The target is a DUF6538 domain-containing protein from Bradyrhizobium, possibly just one domain of it.

Target sequence: MGLIKDKNGTYYAQRKVTERLQEAVARVLNTGRDRQVFLKKSLGTKHLKAANVAVTHVLADFDRTLADAEALLKDRPVIPIAERCANKAHGRNLLRGSVGE

Starting antibody Fv, numbered sequentially along each chain: VH: EVHLVESGGGLVQPGRSLRLSCAASGFTLDSYAMHWVRQAPGKGLEWVSDISRSIDETGYADSVKGRFTVSRDNAKNSLYLQMNSLRGEDTAIYYCAKLSQGSGSRLYYYMDVWGQGTTVTVSS VL: DIQMTQSPILLSASVGDRVTITCRASQSISSYLNWYQQRTNGSPRLLIYAASKLASGVPSRFSGSGSGTDFTLTINSLQPDDEADYYCQQTYTGSRYTFGAGTRLEIK

Every structure, gain, loss and neutral result described here is a computational estimate, not a measurement.

## Step 1: light 97

Light Y97, in CDR-L3, hydrogen-bonds to N30 in a target loop. Would light Y97->K improve on the starting design?

Yes, an improvement is predicted, and this variant becomes the reference, the design that subsequent mutations build on and are compared with. Lysine keeps the bond to target N30 while the antibody shifts. The contacts alone do not explain the gain.

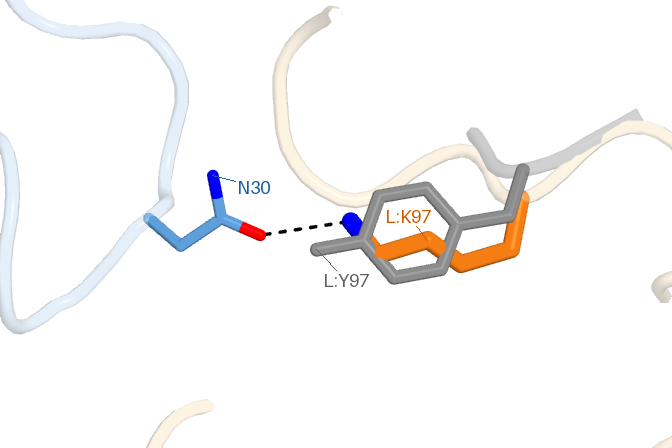
Light Y97->K beside target N30, with the old binder laid onto the new pose, the old side chain gray, the new one orange and the target blue. Dashes in these pictures mark polar contacts in a single prediction; the description keeps to bonds found in a majority of the models.

## Step 2: heavy 54 and 107

Heavy S54, in CDR-H2, hydrogen-bonds to the target's helical D61 and T65 and rests against F62. Heavy L107, in CDR-H3, touches target R27, V28 and L72. How does heavy S54->W + heavy L107->P fare?

It is predicted to fare far worse, and the reference stays. No reliable bound arrangement emerges. Tryptophan may be too bulky, or proline may distort its loop, but their effects cannot be separated.

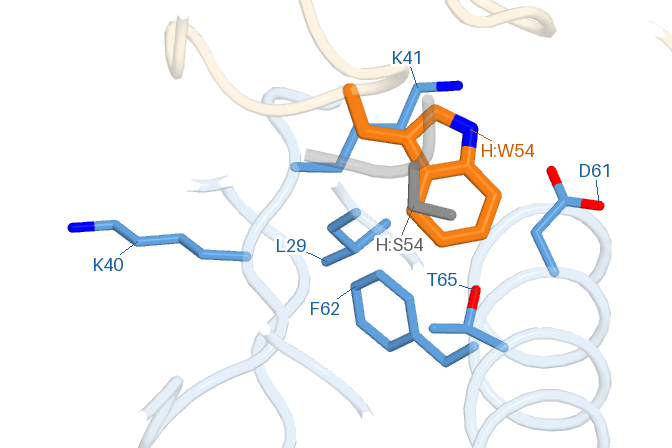
Heavy S54->W with target L29, K40, K41, D61, F62 and T65.

## Step 3: heavy 104

Heavy G104, in CDR-H3, only grazes target L72 and D75. Does heavy G104->F strengthen the antibody's hold?

No, predicted binding gets much weaker, and glycine stays. The ring finds no lasting partner, and the antibody moves. Heavy D56 gains bonds to the target backbone at K40 and S42, but heavy R53 and S54 both lose target T65, and the serine also leaves target F62. Accommodating the ring may pull CDR-H2 off that helix.

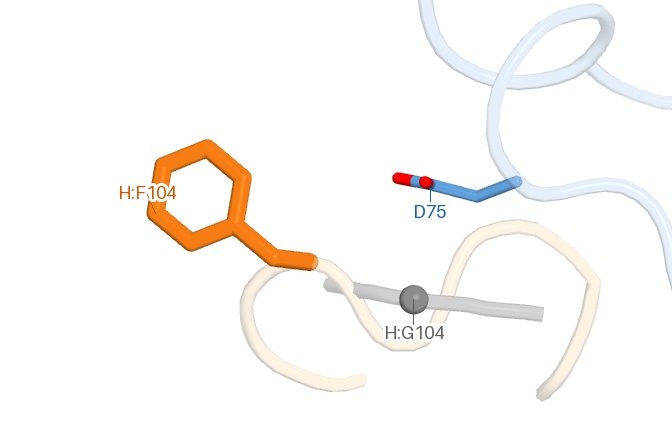
Heavy G104->F with target D75.

## Step 4: heavy 54

Heavy S54 bonds to target D61 and T65 and touches F62. Would trading the reference for heavy S54->P be an improvement?

No, it is a predicted setback and is dropped. Proline lies against target L29 instead. Heavy R53 loses target T65 and D68, and heavy D56 no longer leans on target K41. Proline has neither a hydroxyl nor a backbone NH, so the serine's hydrogen bonds probably help seat the whole loop.

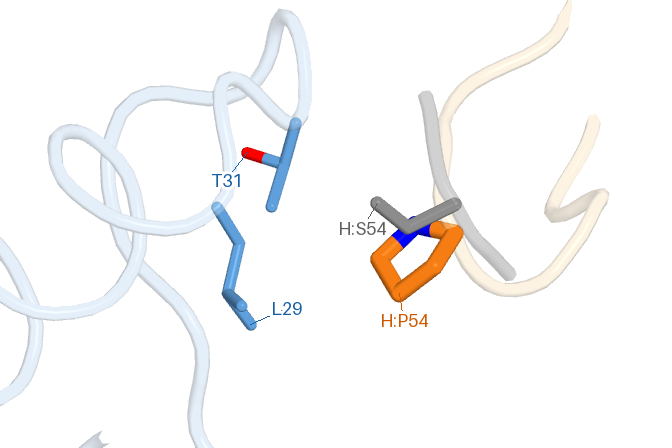
Heavy S54->P with target L29 and T31, the old binder laid onto the new pose.

## Step 5: heavy 105

Heavy S105, in CDR-H3, sits against target D75. How does heavy S105->N compare with the reference?

It fares about equally in the prediction, so serine stays. Asparagine touches the same target residue despite a shift in pose, suggesting that one small polar side chain can stand in for another here.

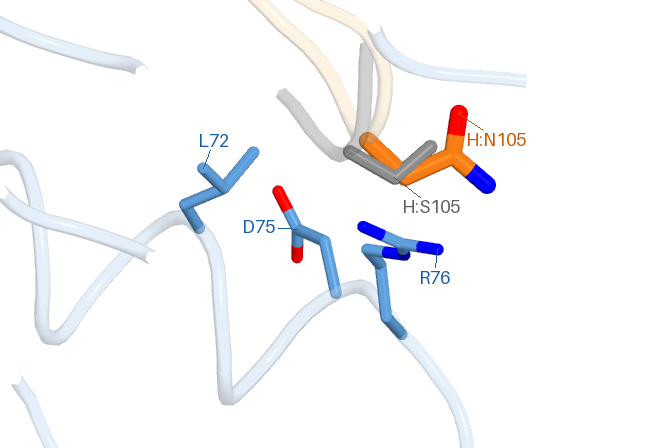
Heavy S105->N with target L72, D75 and R76.

## Step 6: heavy 105

The target residue beside heavy S105, D75, is acidic. Does heavy S105->K tighten binding?

No, computed binding gets weaker, and the mutation is discarded. Lysine touches target D75 without forming a salt bridge, and heavy S54 slips off target F62. The cost may come from that displacement, with no charge pairing to repay it.

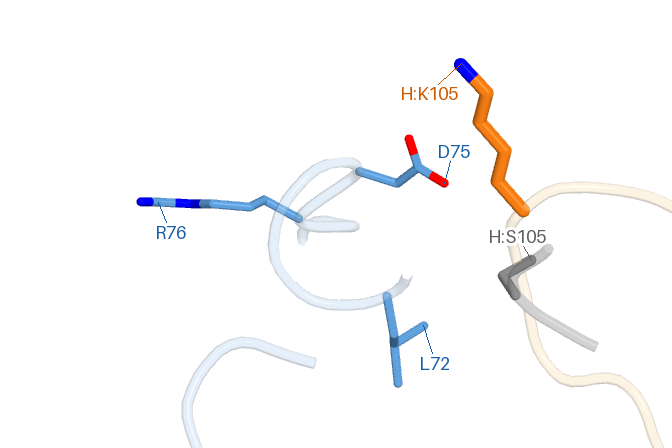
Heavy S105->K with target L72, D75 and R76.

## Step 7: heavy 57

Heavy E57, in CDR-H2, touches T31 and forms a salt bridge with R33, both in a target loop. Would heavy E57->Q give a better design?

No, the prediction is a setback, so glutamate remains. Glutamine still touches target T31 but only hydrogen-bonds to R33, and light G94 loses its backbone bond to target N30. Since the two side chains are similar in shape, the missing charge is the likely cause.

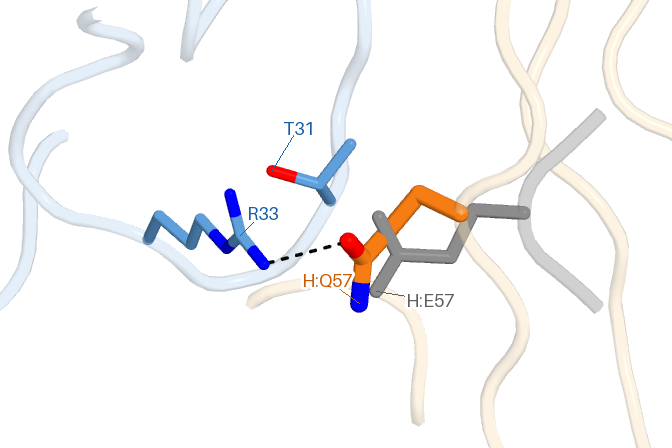
Heavy E57->Q with target T31 and R33.

## Step 8: heavy 99 and light 32

Heavy L99, in CDR-H3, just reaches target N30, and light Y32, in CDR-L1, brushes target R27. How does heavy L99->E + light Y32->N fare?

It is predicted to fare better, and both mutations enter the reference. Heavy E99 hydrogen-bonds to target N30, while light N32 has no stable contact. Heavy Q101 gains a bond to the target's V28 backbone, and light G94 and K97 give up their bonds to target N30. Glutamate plausibly suits that amide better than leucine does, though either mutation could be responsible.

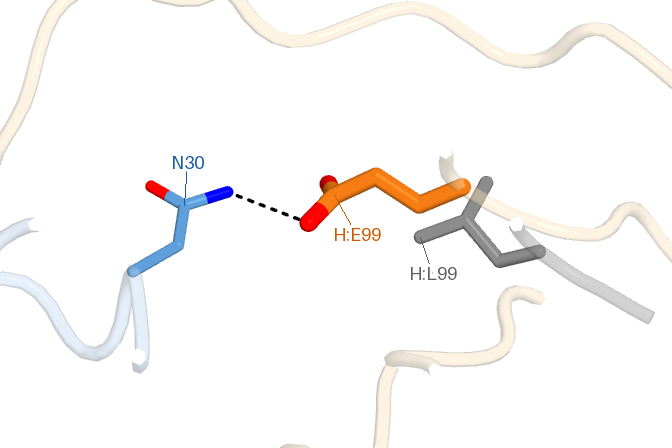
Heavy L99->E with target N30.

## Step 9: heavy 105

In this reference, heavy S105 only skims target D75. Does heavy S105->W strengthen the hold on the target?

No, predicted binding stays roughly where it was, and serine is kept. Tryptophan spreads over target E23, A24, R27, L72, L73, R76 and P77, and its backbone bonds to R27. However, heavy D30 loses its salt bridge to target K41, which may cancel the benefit of the added surface.

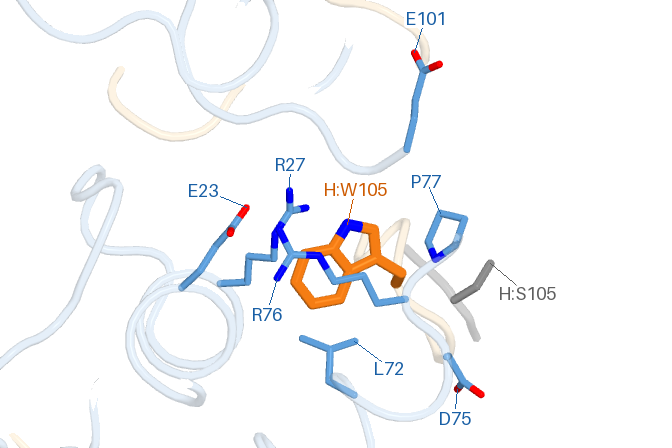
Heavy S105->W with target residues including E23, R27, L72, R76 and P77.

## Step 10: heavy 105

Heavy S105 still makes only faint contact with target D75. Would heavy S105->H improve on the reference?

No, it is modelled as a lateral change and is not adopted. Histidine bonds to the target's D75 backbone and leans on P77. Extra contacts in this area appear to be worth little.

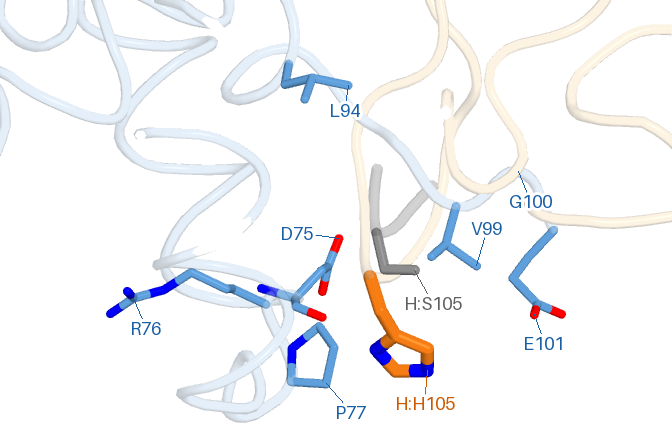
Heavy S105->H with target residues including D75, R76 and P77.

## Step 11: light 53 and 92

Neither light K53, in CDR-L2, nor light Y92, in CDR-L3, touches the target consistently. How does light K53->I + light Y92->F compare?

It is expected to fare about equally, leaving the reference unchanged. Isoleucine finds no partner, and phenylalanine merely brushes target R96. Both probably lie too far out for added hydrophobicity to matter.

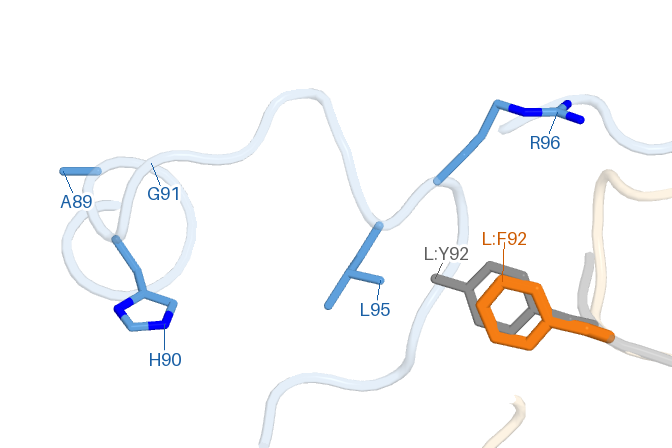
Light Y92->F with target A89, H90, G91, L95 and R96.

## Step 12: heavy 57 and light 28

Heavy E57 touches target T31 and pairs with R33, while light S28, in CDR-L1, has no regular contact. Does heavy E57->Y + light S28->F strengthen binding?

No, modelled binding gets much weaker, and both are dropped. Tyrosine lies against target T31 and R33 without the salt bridge, and light F28 stays unengaged. As the antibody shifts, heavy R53 loses target V28 and T65, and heavy S54 loses target F62. New bonds to the target backbone do not compensate. Lost charge is a likely contributor, as in step 7, although the light mutation may share the blame.

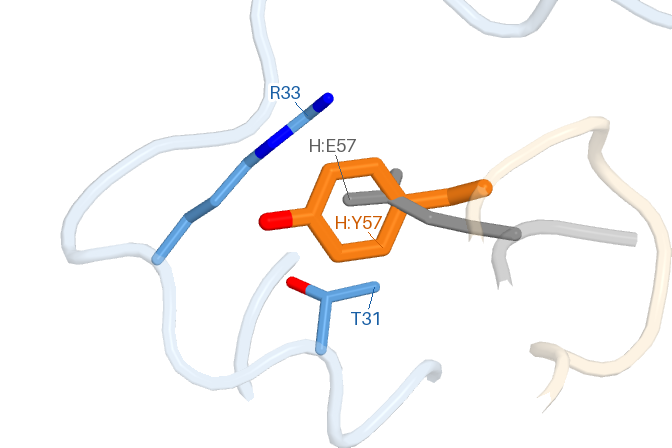
Heavy E57->Y with target T31 and R33.

## Step 13: heavy 99 and 106

In CDR-H3, heavy E99 bonds to target N30 and heavy R106 grazes target S98. Would heavy E99->I + heavy R106->S be an improvement?

No, a setback is predicted, and the reference holds. Neither new residue keeps a contact, heavy S54 leaves target F62, and heavy I55 leaves target K40. Isoleucine's side chain cannot hydrogen-bond, which may explain the decline, but removing the arginine could also matter.

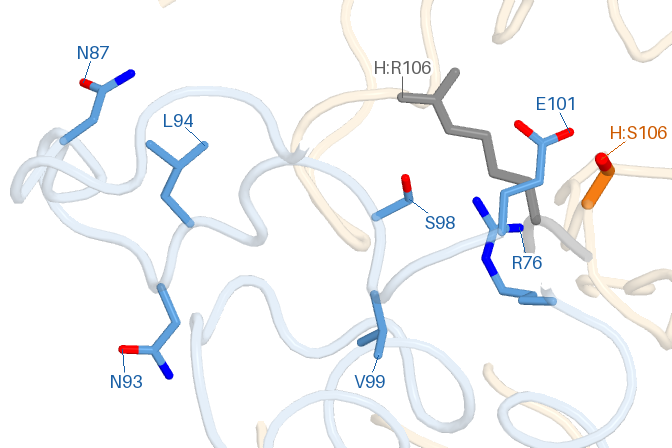
Heavy R106->S with target residues including R76, L94, S98 and E101.

## Step 14: heavy 53 and 104

Heavy R53, in CDR-H2, touches target V28, hydrogen-bonds to T65 and forms a salt bridge with D68. Heavy G104 skims target L72 and D75. How does heavy R53->K + heavy G104->L fare?

It fares worse in the prediction and is set aside. Lysine only rests on target L29, leucine meets target D68, and heavy S54 loses target D61, F62 and T65. Lysine may be unable to reproduce the bonding of arginine's branched tip, though leucine could also be displacing the loop.

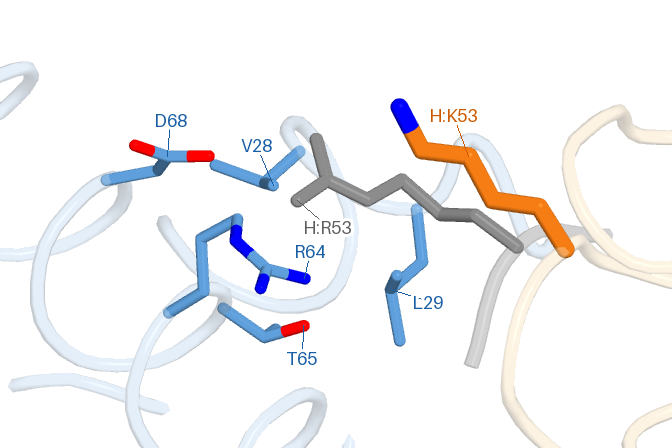
Heavy R53->K with target V28, L29, R64, T65 and D68.

## Step 15: heavy 107 and light 93

Heavy L107 lies against target R27, V28 and L72, and light T93, in CDR-L3, just reaches target R92. Does heavy L107->M + light T93->Y strengthen the hold?

Yes, predicted binding strengthens, and both join the reference. Methionine keeps target V28 and L72. Tyrosine settles along target A26, R27, N30, G32 and R33, hydrogen-bonding to the backbone of A26, G32 and R33. This fit where a helix runs into a loop is a plausible source of the gain, although methionine may contribute.

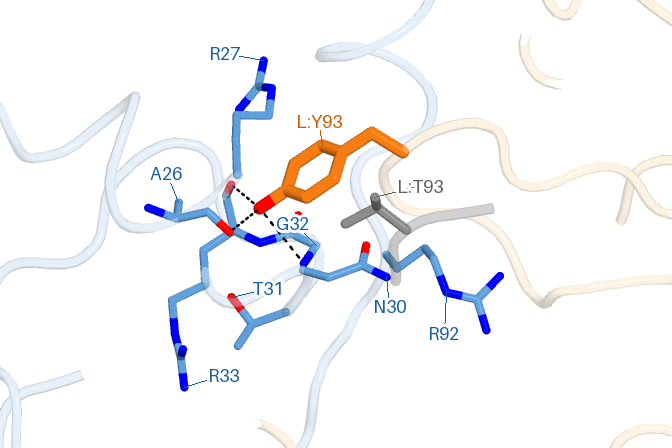
Light T93->Y with target residues including A26, R27, N30, G32 and R33.

## Step 16: light 93 and 94

Light Y93 covers much of the target stretch from A26 to R33, and light G94 brushes target G32. Would light Y93->G + light G94->S improve the design?

No, it is a computed setback and is not kept. Glycine at light 93 holds none of the tyrosine's contacts, while the serine touches only target G32. This supports a useful role for the tyrosine, without excluding a cost from the serine.

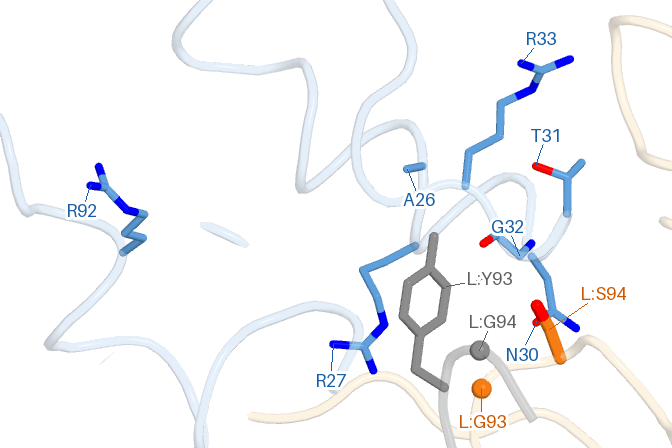
Light Y93->G + light G94->S with target residues including A26, N30, G32 and R33.

## Step 17: heavy 52 and light 30

Heavy S52, in CDR-H2, grazes target L29 and T31, while light S30, in CDR-L1, has no settled contact. How does heavy S52->R + light S30->D compare?

It is predicted to fare worse, so both serines stay. Arginine bonds to the target backbone at L29 and N30, and aspartate forms a salt bridge with target R92. Yet heavy S54, I55 and E57 lose their packing against target F62, K40 and T31, respectively. The larger arginine may crowd its neighbours, though its effect is not isolated.

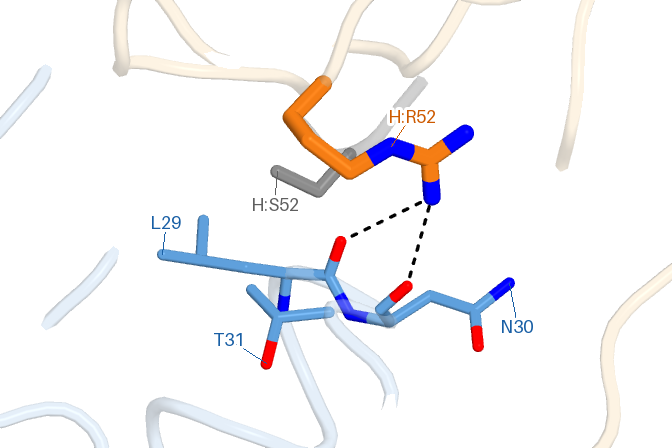
Heavy S52->R with target L29, N30 and T31.

## Step 18: heavy 104 and light 95

Heavy G104 skims target L72 and D75, and light S95, in CDR-L3, has no stable partner. Does heavy G104->R + light S95->N strengthen binding?

No, expected binding stays about level, and the reference stands. Arginine rests on target D75, asparagine remains unengaged, and heavy M107 picks up target R27. Heavy 104 can evidently hold a large residue in this setting, perhaps because arginine is more flexible and polar than phenylalanine or leucine.

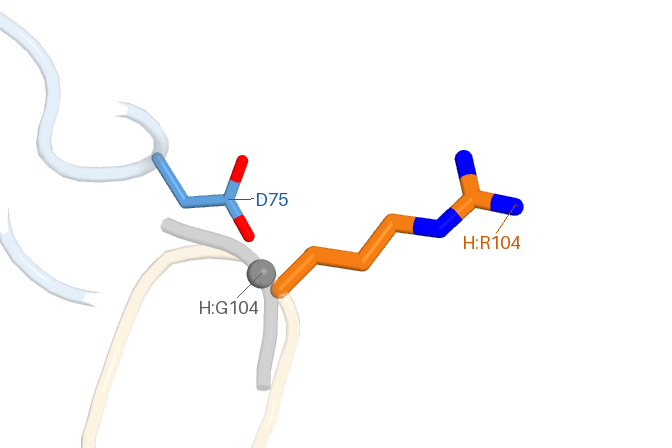
Heavy G104->R with target D75.

## What the predictions favor

The best design comes from step 15 and is predicted to be far better than the start, with a confidently modelled interface. It carries heavy L99->E + heavy L107->M + light Y32->N + light T93->Y + light Y97->K.

Final sequence: VH: EVHLVESGGGLVQPGRSLRLSCAASGFTLDSYAMHWVRQAPGKGLEWVSDISRSIDETGYADSVKGRFTVSRDNAKNSLYLQMNSLRGEDTAIYYCAKESQGSGSRMYYYMDVWGQGTTVTVSS VL: DIQMTQSPILLSASVGDRVTITCRASQSISSNLNWYQQRTNGSPRLLIYAASKLASGVPSRFSGSGSGTDFTLTINSLQPDDEADYYCQQTYYGSRKTFGAGTRLEIK

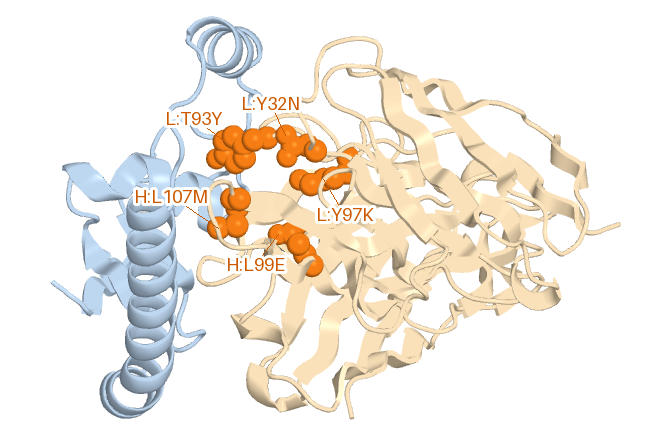
The whole final complex, with the target pale blue, the binder pale orange and side chains that differ from the start as orange spheres.

The predictions favor an undisturbed CDR-H2. That means arginine at heavy 53 for target T65 and D68, a small hydrogen-bonding serine at heavy 54 for target D61, F62 and T65, and a negative charge at heavy 57 for target R33. Heavy I55 adds hydrophobic packing against target L29, L39 and K40, and heavy D30 and D56 pair with target K41, though none of these three is tested by mutation.

Around target A26 to R33, they favor side chains that can hydrogen-bond: glutamate at heavy 99 and tyrosine at light 93, each supported only by paired mutations. Heavy Q101 and Y109 bond to the target backbone nearby, and hydrophobic heavy M107 covers target V28 and L72. Lysine is preferred to tyrosine at light 97, for reasons the contacts leave unclear.

The predictions argue against proline at heavy 54, a neutral residue at heavy 57, phenylalanine at heavy 104 and lysine at heavy 105, where the other replacements gain nothing. Above all, they discourage adding contacts at the expense of CDR-H2: every variant that takes heavy S54 off target F62 is predicted to do worse, whatever it gains elsewhere.